Shaping a nanobody against an ArsC family regulator

The target is a bacterial transcriptional regulator of the ArsC family. Its binding site is mostly helical and mixes nonpolar side chains with polar and charged ones. All structures and binding outcomes here are computational predictions, with no experimental measurement behind them.

Target sequence: MKLYQYPKCSTCRNAVKFLRAHTVEFQSIDITLQPPTVDELRTMLAAYGGEIGRLFNRSGVRYRELKLKDSLPTMSEAEALALLASDGKLIKRPFLVGTTGPSLVGFKADEWQAVV

Starting nanobody sequence: QVQLVESGGGMVQPGGSLRLSCAASGFTGTVLFMSWVRRAPGKGPEWVSYILRKGGITLYADSVKGRFTISRDNAKNTLYLQMNSLKPEDTALYYCARFVESEGEIRRYWGQGTQVTVSS

Backbone model:
């Protein structure tokens, strides 16, 4: 299992604490240094019913700088996936790539019970 | 045979200017966006600037904002990076990257890089 996360993000720290408390093995990757691949993003998008906006860090400075609230609705899915793959600061975190369980973005303990 | 070739690097004094070019050839499919990425000695890749194919949206890393300008010439299939007010911290190998969609697949392509050295 891969966990793309950012160490200074409190939500990411909560997810790490949750996984460790349940003795879950995972590879931790800094999302700002090595973002998820296009294939991993596509899999996550499918898990969220094609709602590309669910994968974006909407509260982030980078999202605001790109004016994505206004421009994202006019982007193709391919453009949005490529943009996410190019800039990990745009990706909603933590970003969990499941192996035997679901792939999840954003930490909610009730949802994350499915990976333990 | 797809190819991205960077040029325009070199040695320059602090405060100087350089213009990088990235010539593309052999590509089929739809260009999604293009970018400049740099790798300083002993460091991982750092994106510098993006230009989206649609809408002309440009973005810059905070460290280069106001000093660097990304642009493109579609007729020449060439991406540019105008670098002004260069600092020693800008010393790096500069790569261009291109994301292309073809037959439902998204692929990222890299050039070989061009060296920029800012030293007094």
């Amino acid at each position: 299992m891969k966990l793309y996360q950012y160490p200074k993000c409190s939500t990411c720290r909560n997810a790490v604490k949750f996984l460790r408390a349940h003795t879950v093995e995972f590879q931790s990757i800094d999302i700002t240094l090595q973002p998820p691949t296009v294939d991993e993003l596509r899999t996550m998008l499918a898990a969220y019913g094609g709602e590309i906006g669910r994968l974006f860090n909407r509260s982030g400075v980078r999202y605001r700088e790109l004016k994505l609230k206004d421009s994202l609705p006019t982007m193709s899915e391919a453009e949005a996936l490529a943009l996410l793959a190019s800039d990990g600061k745009l990706i909603k975190r933590p970003f969990l790539v499941g192996t035997t369980g679901p792939s999840l973005v954003g930490f909610k303990a009730d949802e994350w019970q499915a990976v333990v | 045979q797809v190819q991205l070739v960077e040029s325009g690097g070199g040695m320059v004094q602090p405060g100087g200017s350089l213009r990088l070019s990235c010539a593309a050839s052999g590509f089929t499919g739809t260009v999604l966006f293009m970018s400049w990425v740099r790798r300083a000695p002993g460091k991982g890749p750092e994106w510098v600037s993006y230009i989206l194919r649609k809408g002309g949206i440009t973005l810059y890393a905070d460290s280069v904002k106001g000093r660097f300008t990304i642009s493109r010439d579609n007729a020449k299939n060439t991406l540019y990076l105008q670098m002004n007010s260069l600092k020693p911290e800008d010393t790096a190998l500069y790569y261009c990257a291109r994301f292309v969609e073809s037959e439902g697949e998204i692929r990222r392509y890299w050039g070989q890089g061009t060296q920029v050295t800012v030293s007094s």

Numbering runs sequentially along each chain, without an antibody scheme, and every change is to the binder. The starting design, our first running best, meets the target with its three binding loops, CDR1, CDR2 and CDR3, and part of its framework.

Up, down or flat: where does predicted binding go after Leu52 to Val and Phe99 to Leu? Down, by a lot. Phe99 in CDR3 rests on target Ala82 and Ser86, while Leu52 in CDR2 grazes target Met75. Both replacements are smaller and may leave gaps, but the candidate has no reliable pose in which to check.

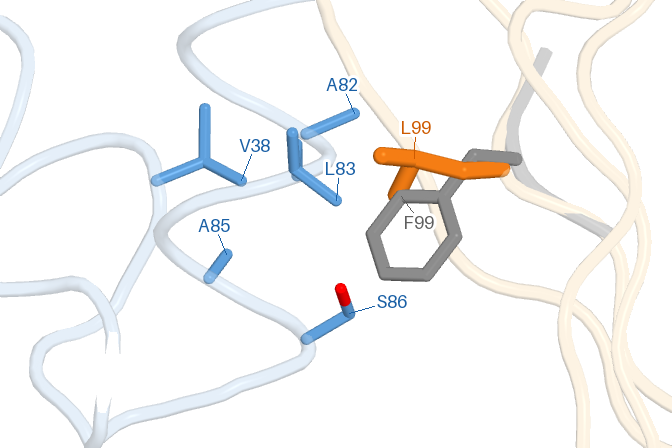
Phe99 to Leu, overlaid on the earlier pose, with the old side chain gray, the new one orange and target residues including Ala82 and Ser86 blue. These views use one predicted model apiece and draw its polar contacts as dashes; a bond that most other predictions lack is treated as absent in the text.

True or false: Phe33 to Ile, Phe99 to Leu, Glu101 to Phe and Ile106 to Tyr together weaken predicted binding. True, and the candidate cannot be placed with confidence. The original residues, in CDR1 and CDR3, cover a mostly nonpolar patch of target Val38, Ala78, Leu81, Ala82, Leu83 and Ser86. Redistributing their bulk may spoil the fit.

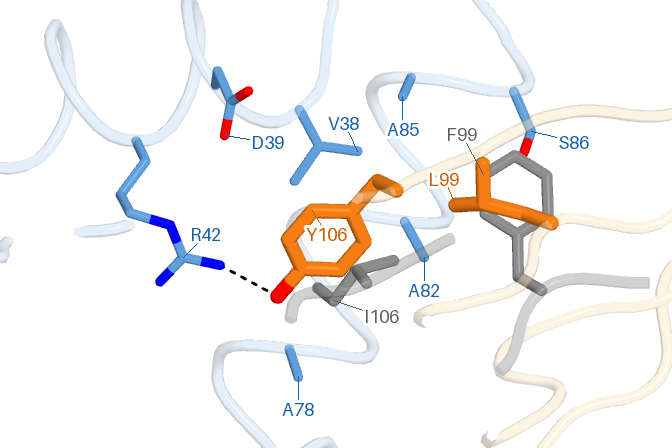
Ile106 to Tyr and Phe99 to Leu near target Val38, Ala78, Ala82 and Ser86.

What affinity change is expected from Tyr50 to Gly, Leu52 to Ile, Phe99 to Arg and Gly104 to Lys? A large decrease. The binder gives up the rings that meet target Asp87 and Ala82, and adds a positive charge near target Arg42. Lost packing and repulsion are both plausible, though no dependable pose emerges.

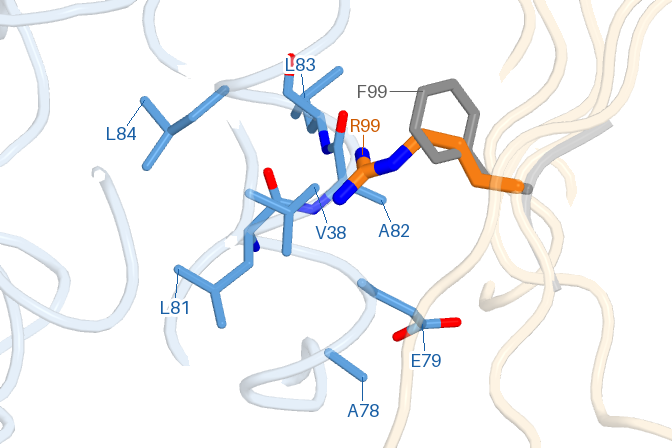
Phe99 to Arg, overlaid on the earlier pose, near target Leu81, Ala82 and Leu83.

Does modelled binding rise, fall or hold after Val31 to Pro, Phe33 to Tyr, Lys54 to Ser and Leu59 to Ile? It falls steeply, and the pose is uncertain. Val31 has no steady contact, but proline could reshape CDR1. Tyr33 would bring a hydroxyl to the place where Phe33 meets nonpolar target Ala82 and Leu83. None of the four changes can be singled out.

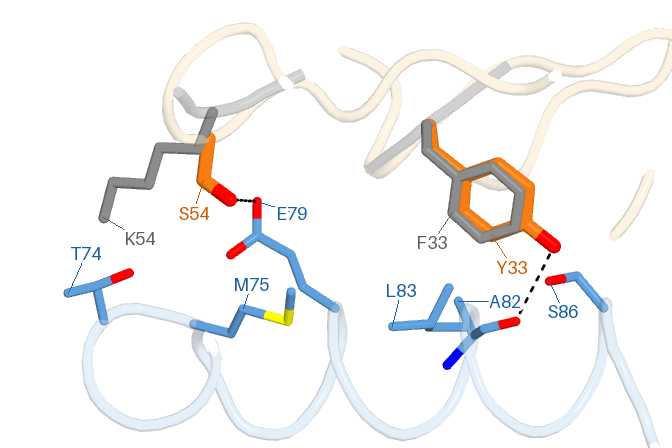
Phe33 to Tyr and Lys54 to Ser near target Glu79, Ala82 and Leu83.

True or false: with Ile57 to Leu and Phe99 to Arg, the candidate is predicted to bind less tightly than the running best. True, far less tightly. Ile57 in CDR2 only brushes target Leu66 and Ser71. The likelier culprit is a charged arginine replacing the ring on target Ala82, although no trustworthy pose confirms this.

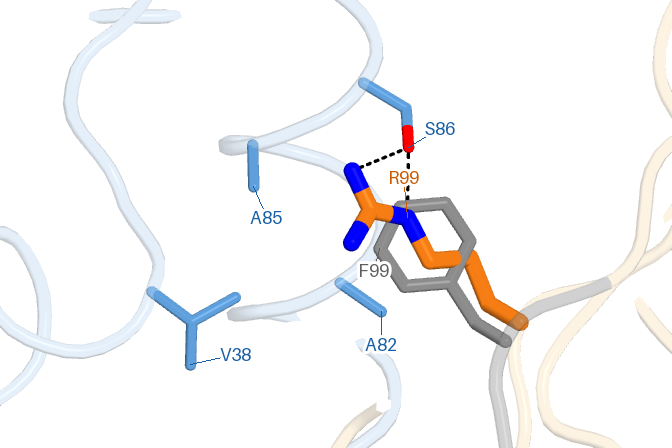
Phe99 to Arg near target Ala82, Ala85 and Ser86.

What is the expected affinity change for Lys54 to Ser with Ile57 to Leu? An increase, and this becomes the running best. Where Lys54 simply leans on target Glu79, Ser54 hydrogen-bonds to it through both backbone and side chain. Leu57 settles against target Ser71. Elsewhere, binder Leu52 gains packing on target Glu79, while binder Phe33 and Leu59 ease off target Ser86 and Leu66, respectively. A short hydrogen-bond donor may suit the glutamate better than a flexible lysine, but the two CDR2 changes share the credit.

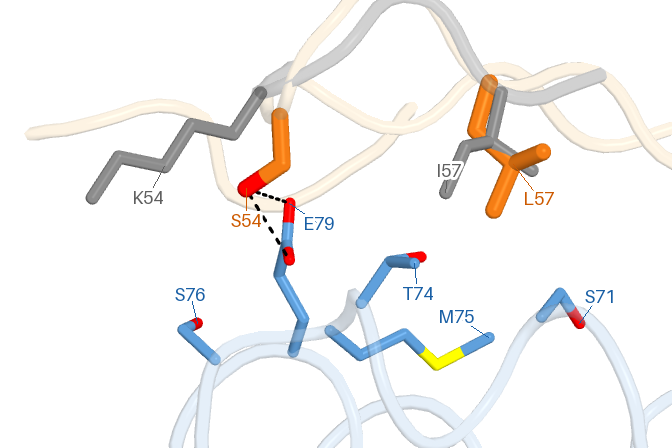
Lys54 to Ser and Ile57 to Leu near target Ser71, Met75 and Glu79, with the old binder overlaid on the new pose.

Up, down or flat: predicted binding after Leu32 to Phe and Arg108 to Ser? Sharply down, with no settled pose. Leu32 in CDR1 sits against target Ala78 and Glu79, where a ring may be too bulky. Serine could also forfeit the light contact that Arg108 in CDR3 makes with target Ala85 and Ser86.

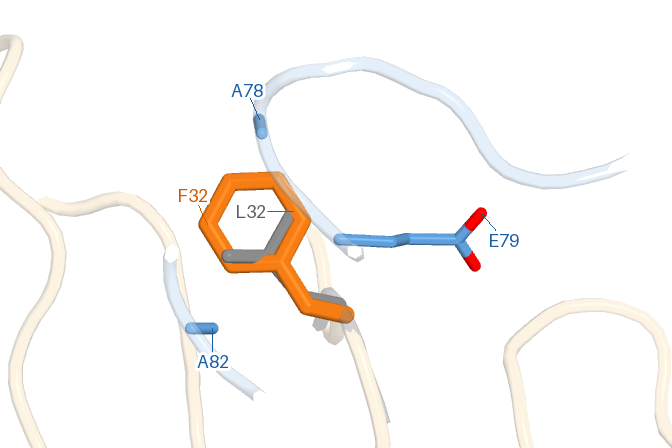
Leu32 to Phe beside target Ala78, Glu79 and Ala82.

True or false: Arg53 to Met, Leu59 to Gln, Phe99 to Leu and Gly104 to Trp loosen modelled binding. True, and greatly. Arg53 and Gly104 use their backbones to hydrogen-bond with target Glu79 and Arg42, respectively. Tryptophan may distort CDR3 where glycine allows flexibility, and the Phe99 ring is lost again. Without a credible pose, these remain guesses.

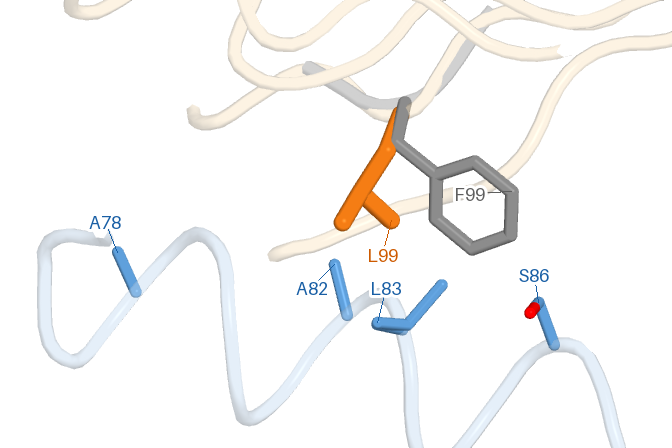
Phe99 to Leu, overlaid on the earlier pose, near target Ala82 and Ser86.

How is affinity expected to change with Phe33 to Val and Phe99 to Pro? It drops a long way. Both rings lie against target Ala82, so removing them probably strips the middle of the interface, and proline may also bend CDR3. The new contacts cannot be assigned reliably.

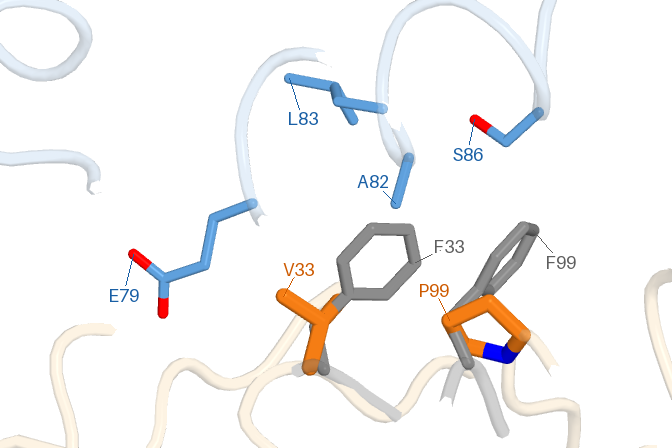
Phe33 to Val and Phe99 to Pro, overlaid on the earlier pose, near target Ala82, Leu83 and Ser86.

Does predicted binding go up, go down or stay flat after Leu32 to Lys, Tyr50 to Phe, Arg53 to Leu and Phe99 to Tyr? It goes far down, leaving the pose in doubt. In the running best, Tyr50 hydrogen-bonds to target Ser86, which a phenylalanine side chain cannot do. Lys32 and Tyr99 would also bring polar groups toward target Ala78 and Ala82, possibly adding to the cost.

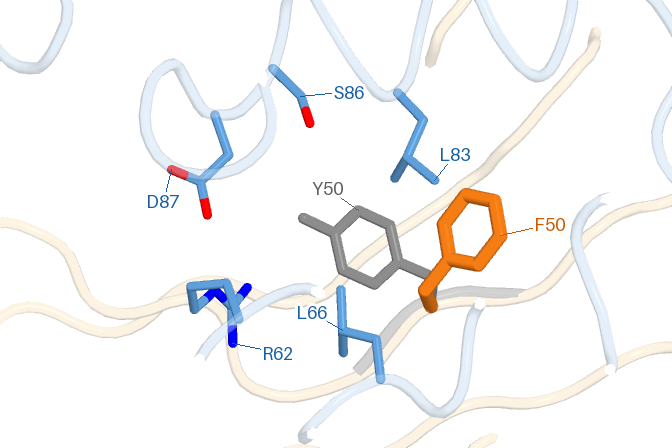
Tyr50 to Phe, overlaid on the earlier pose, near target Leu66, Leu83 and Ser86.

True or false: Phe33 to Leu, Leu52 to Phe, Leu59 to Ile and Arg107 to Leu weaken predicted binding. False; it strengthens, and all four carry forward. Leu33 keeps the contacts with target Ala82 and Leu83, while Phe52 adds target Leu83 to its position's contacts with Met75 and Glu79. Ile59 presses on target Leu66, and position 107 has no steady contact before or after. Binder Phe99 and Arg108 also engage target Ala85. Fuller coverage of the nonpolar patch may explain the gain, which belongs to the set as a whole.

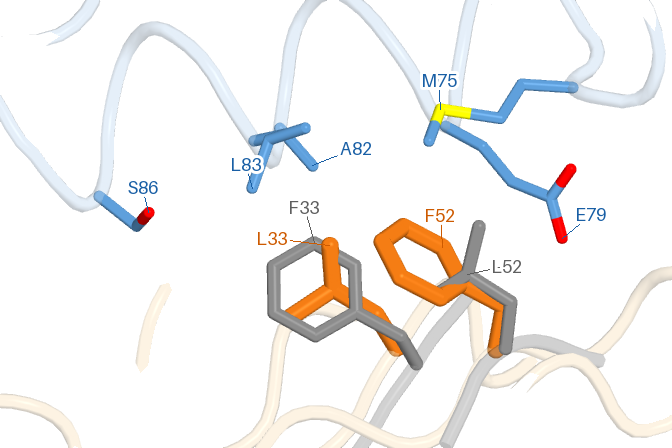
Phe33 to Leu and Leu52 to Phe near target Met75, Glu79, Ala82 and Leu83.

What affinity change is expected from Leu33 to Tyr, Phe52 to Tyr, Glu101 to Arg and Glu105 to Tyr? A large decrease, with no convincing pose. Positions 33 and 52 both face target Leu83, where hydroxyls may be costly to bury. The other changes remove negative charge from CDR3, which could matter because Glu105 skims target Arg42.

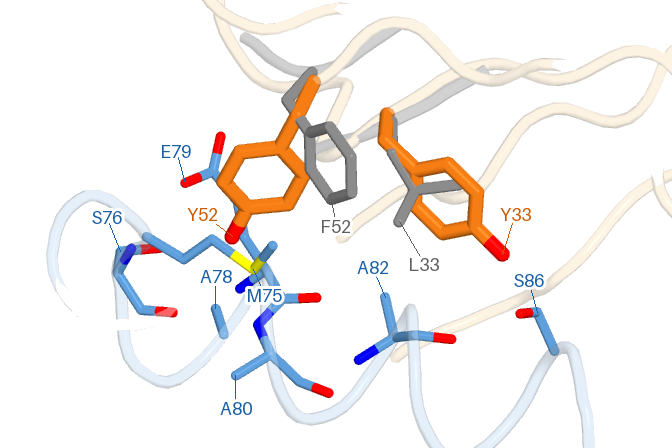
Leu33 to Tyr and Phe52 to Tyr, overlaid on the earlier pose, near target Met75, Glu79 and Ala82.

Up, down or flat: computed binding after Leu57 to Tyr alone? Down. Leu57 lies against target Ser71 and Met75. Tyrosine keeps the serine contact and adds a hydrogen bond to it, but loses the methionine. Nonpolar packing seems to be worth more here than the new bond.

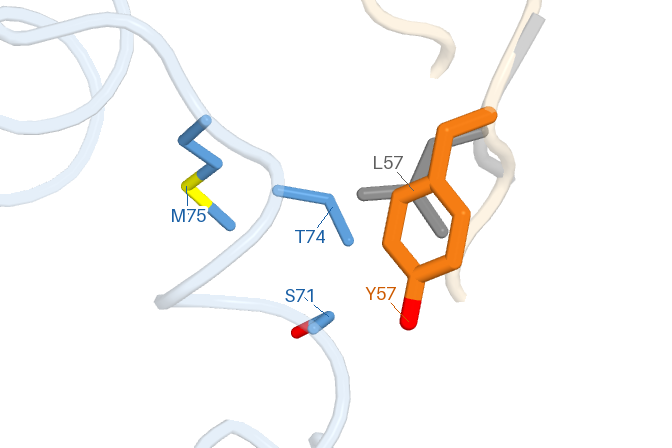
Leu57 to Tyr beside target Ser71, Thr74 and Met75.

True or false: Leu32 to Asp with Arg108 to Ser is predicted to bind less tightly than the running best. True, by a wide margin. Aspartate would put a negative charge beside target Glu79, and serine probably loses the hydrogen bond from Arg108 to the backbone of target Ala85. The pose is unresolved, and the two effects cannot be separated.

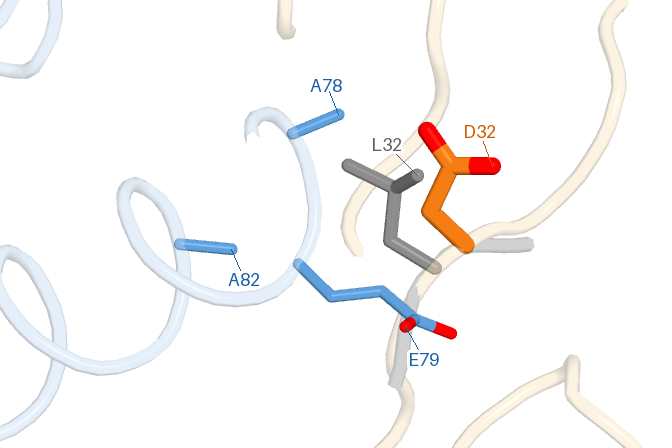
Leu32 to Asp beside target Ala78, Glu79 and Ala82.

What is the expected affinity change for Ile106 to Val? A decrease. This CDR3 isoleucine reaches target Val38, Ala78 and Leu81, whereas valine, one carbon smaller, keeps only Val38. That extra reach across the nonpolar surface appears to matter.

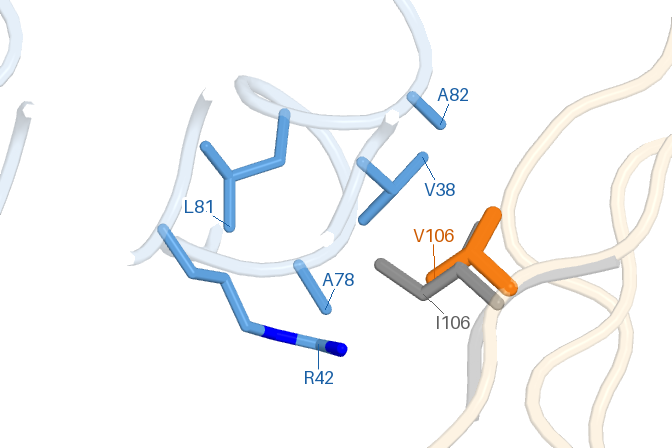
Ile106 to Val near target Val38, Ala78 and Leu81.

Does modelled binding rise, fall or hold after Ile59 to Leu? It rises, giving a new running best. Ile59 in CDR2 sits against target Leu66, while the restored leucine only skims target Leu66, Leu68, Ser71 and Met75. The contacts do not explain the gain, though isoleucine's branch near the backbone may fit the binder less comfortably.

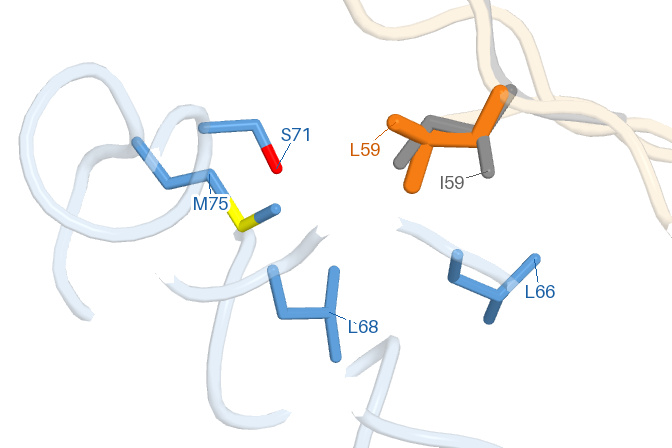
Ile59 to Leu near target Leu66, Leu68, Ser71 and Met75.

True or false: Thr58 to Ile, Leu59 to Ile, Ser102 to Asp and Arg108 to Glu reduce predicted affinity. True. Positions 58 and 102 have no steady contact in either form, and Glu108 loses arginine's light touch on target Ala85 and Ser86. Ile59 regains target Leu66, but it reverses the preceding improvement and could account for the decline by itself.

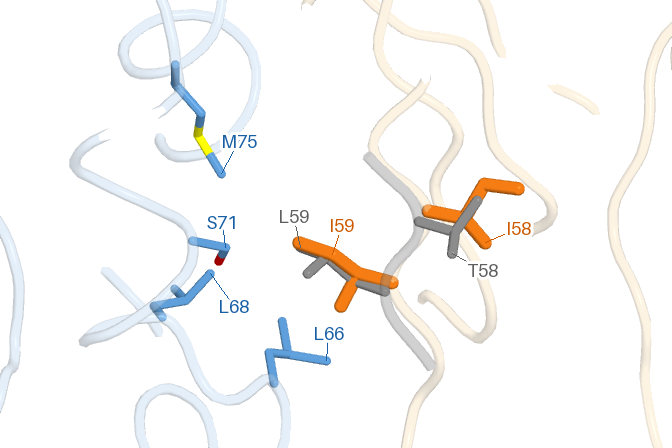
Leu59 to Ile and Thr58 to Ile, with target Leu66, Leu68, Ser71 and Met75.

What affinity change is expected from Arg53 to Gly? None to speak of, so the running best keeps Arg53. Its backbone hydrogen bond to target Glu79 fades to a slight contact with glycine. Neither that bond nor the long side chain seems essential, perhaps because binder Ser54 also holds the glutamate.

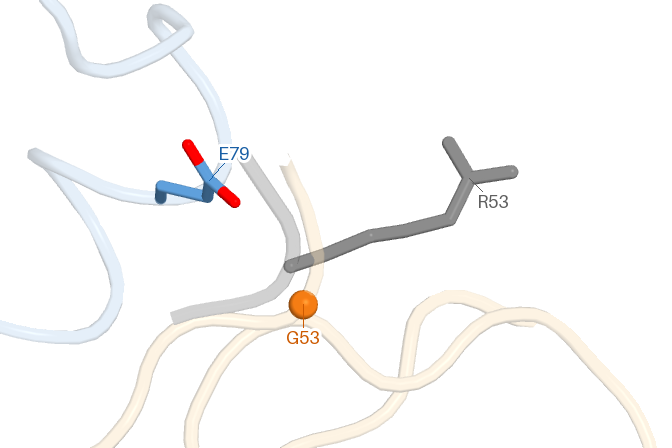
Arg53 to Gly beside target Glu79.

Up, down or flat: predicted binding after Tyr50 to Arg and Leu59 to Ile? Far down. Arg50 hydrogen-bonds to target Ser86 and gains a salt bridge with target Asp87, but it approaches the like-charged target Arg62 and gives up tyrosine's packing on target Leu83. Binder Leu33 also loses that leucine, and framework Trp47 loses hydrogen bonds to target Arg62 and Ser86. These costs seem to outweigh the salt bridge, and Ile59, back against target Leu66, probably adds to them.

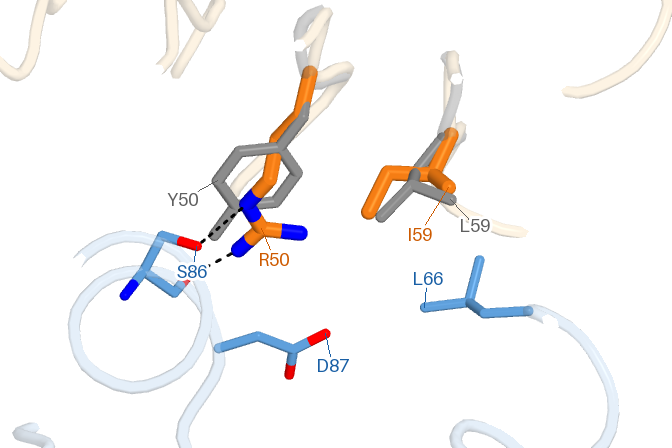
Tyr50 to Arg and Leu59 to Ile near target Leu66, Ser86 and Asp87, with the old binder overlaid on the new pose.

The best design overall carries Phe33 to Leu, Leu52 to Phe, Lys54 to Ser, Ile57 to Leu and Arg107 to Leu, with position 59 back at leucine. It has a confidently modelled interface and is predicted to bind far better than the start.

Final sequence: QVQLVESGGGMVQPGGSLRLSCAASGFTGTVLLMSWVRRAPGKGPEWVSYIFRSGGLTLYADSVKGRFTISRDNAKNTLYLQMNSLKPEDTALYYCARFVESEGEILRYWGQGTQVTVSS

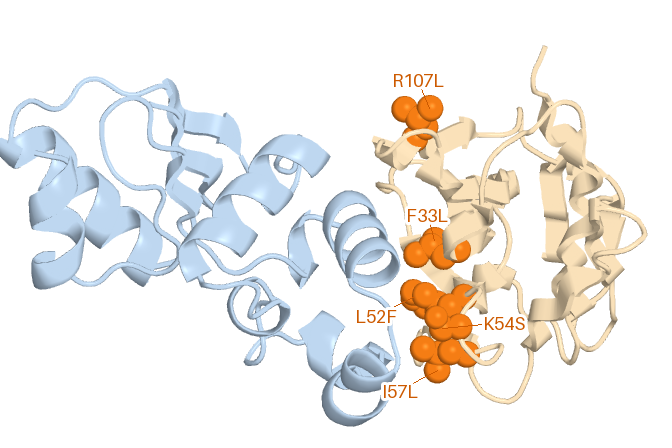
The whole final complex, with the target pale blue, the binder pale orange and the side chains that differ from the start as orange spheres.

The predictions favor a binder that covers this target's nonpolar patch with well-fitted hydrophobic side chains: Leu32 on target Ala78, Leu33 and Phe99 around target Ala82, Phe52 across target Met75 and Leu83, Leu57 on target Met75, and Ile106 on target Val38 and Ala78. Single changes directly support Leu57 over tyrosine, Ile106 over valine and Leu59 over isoleucine. Every candidate that replaces Leu32, Tyr50 or Phe99 fares worse, though always alongside other changes.

Around that patch, the favored design makes hydrogen bonds from a small Ser54 to target Glu79, from an aromatic Tyr50 to target Ser86, and from framework Trp47 to target Arg62 and Ser86. The predictions argue against bringing charges or extra hydroxyls onto the nonpolar patch, shortening Ile106, or trading established packing for a new hydrogen bond or salt bridge.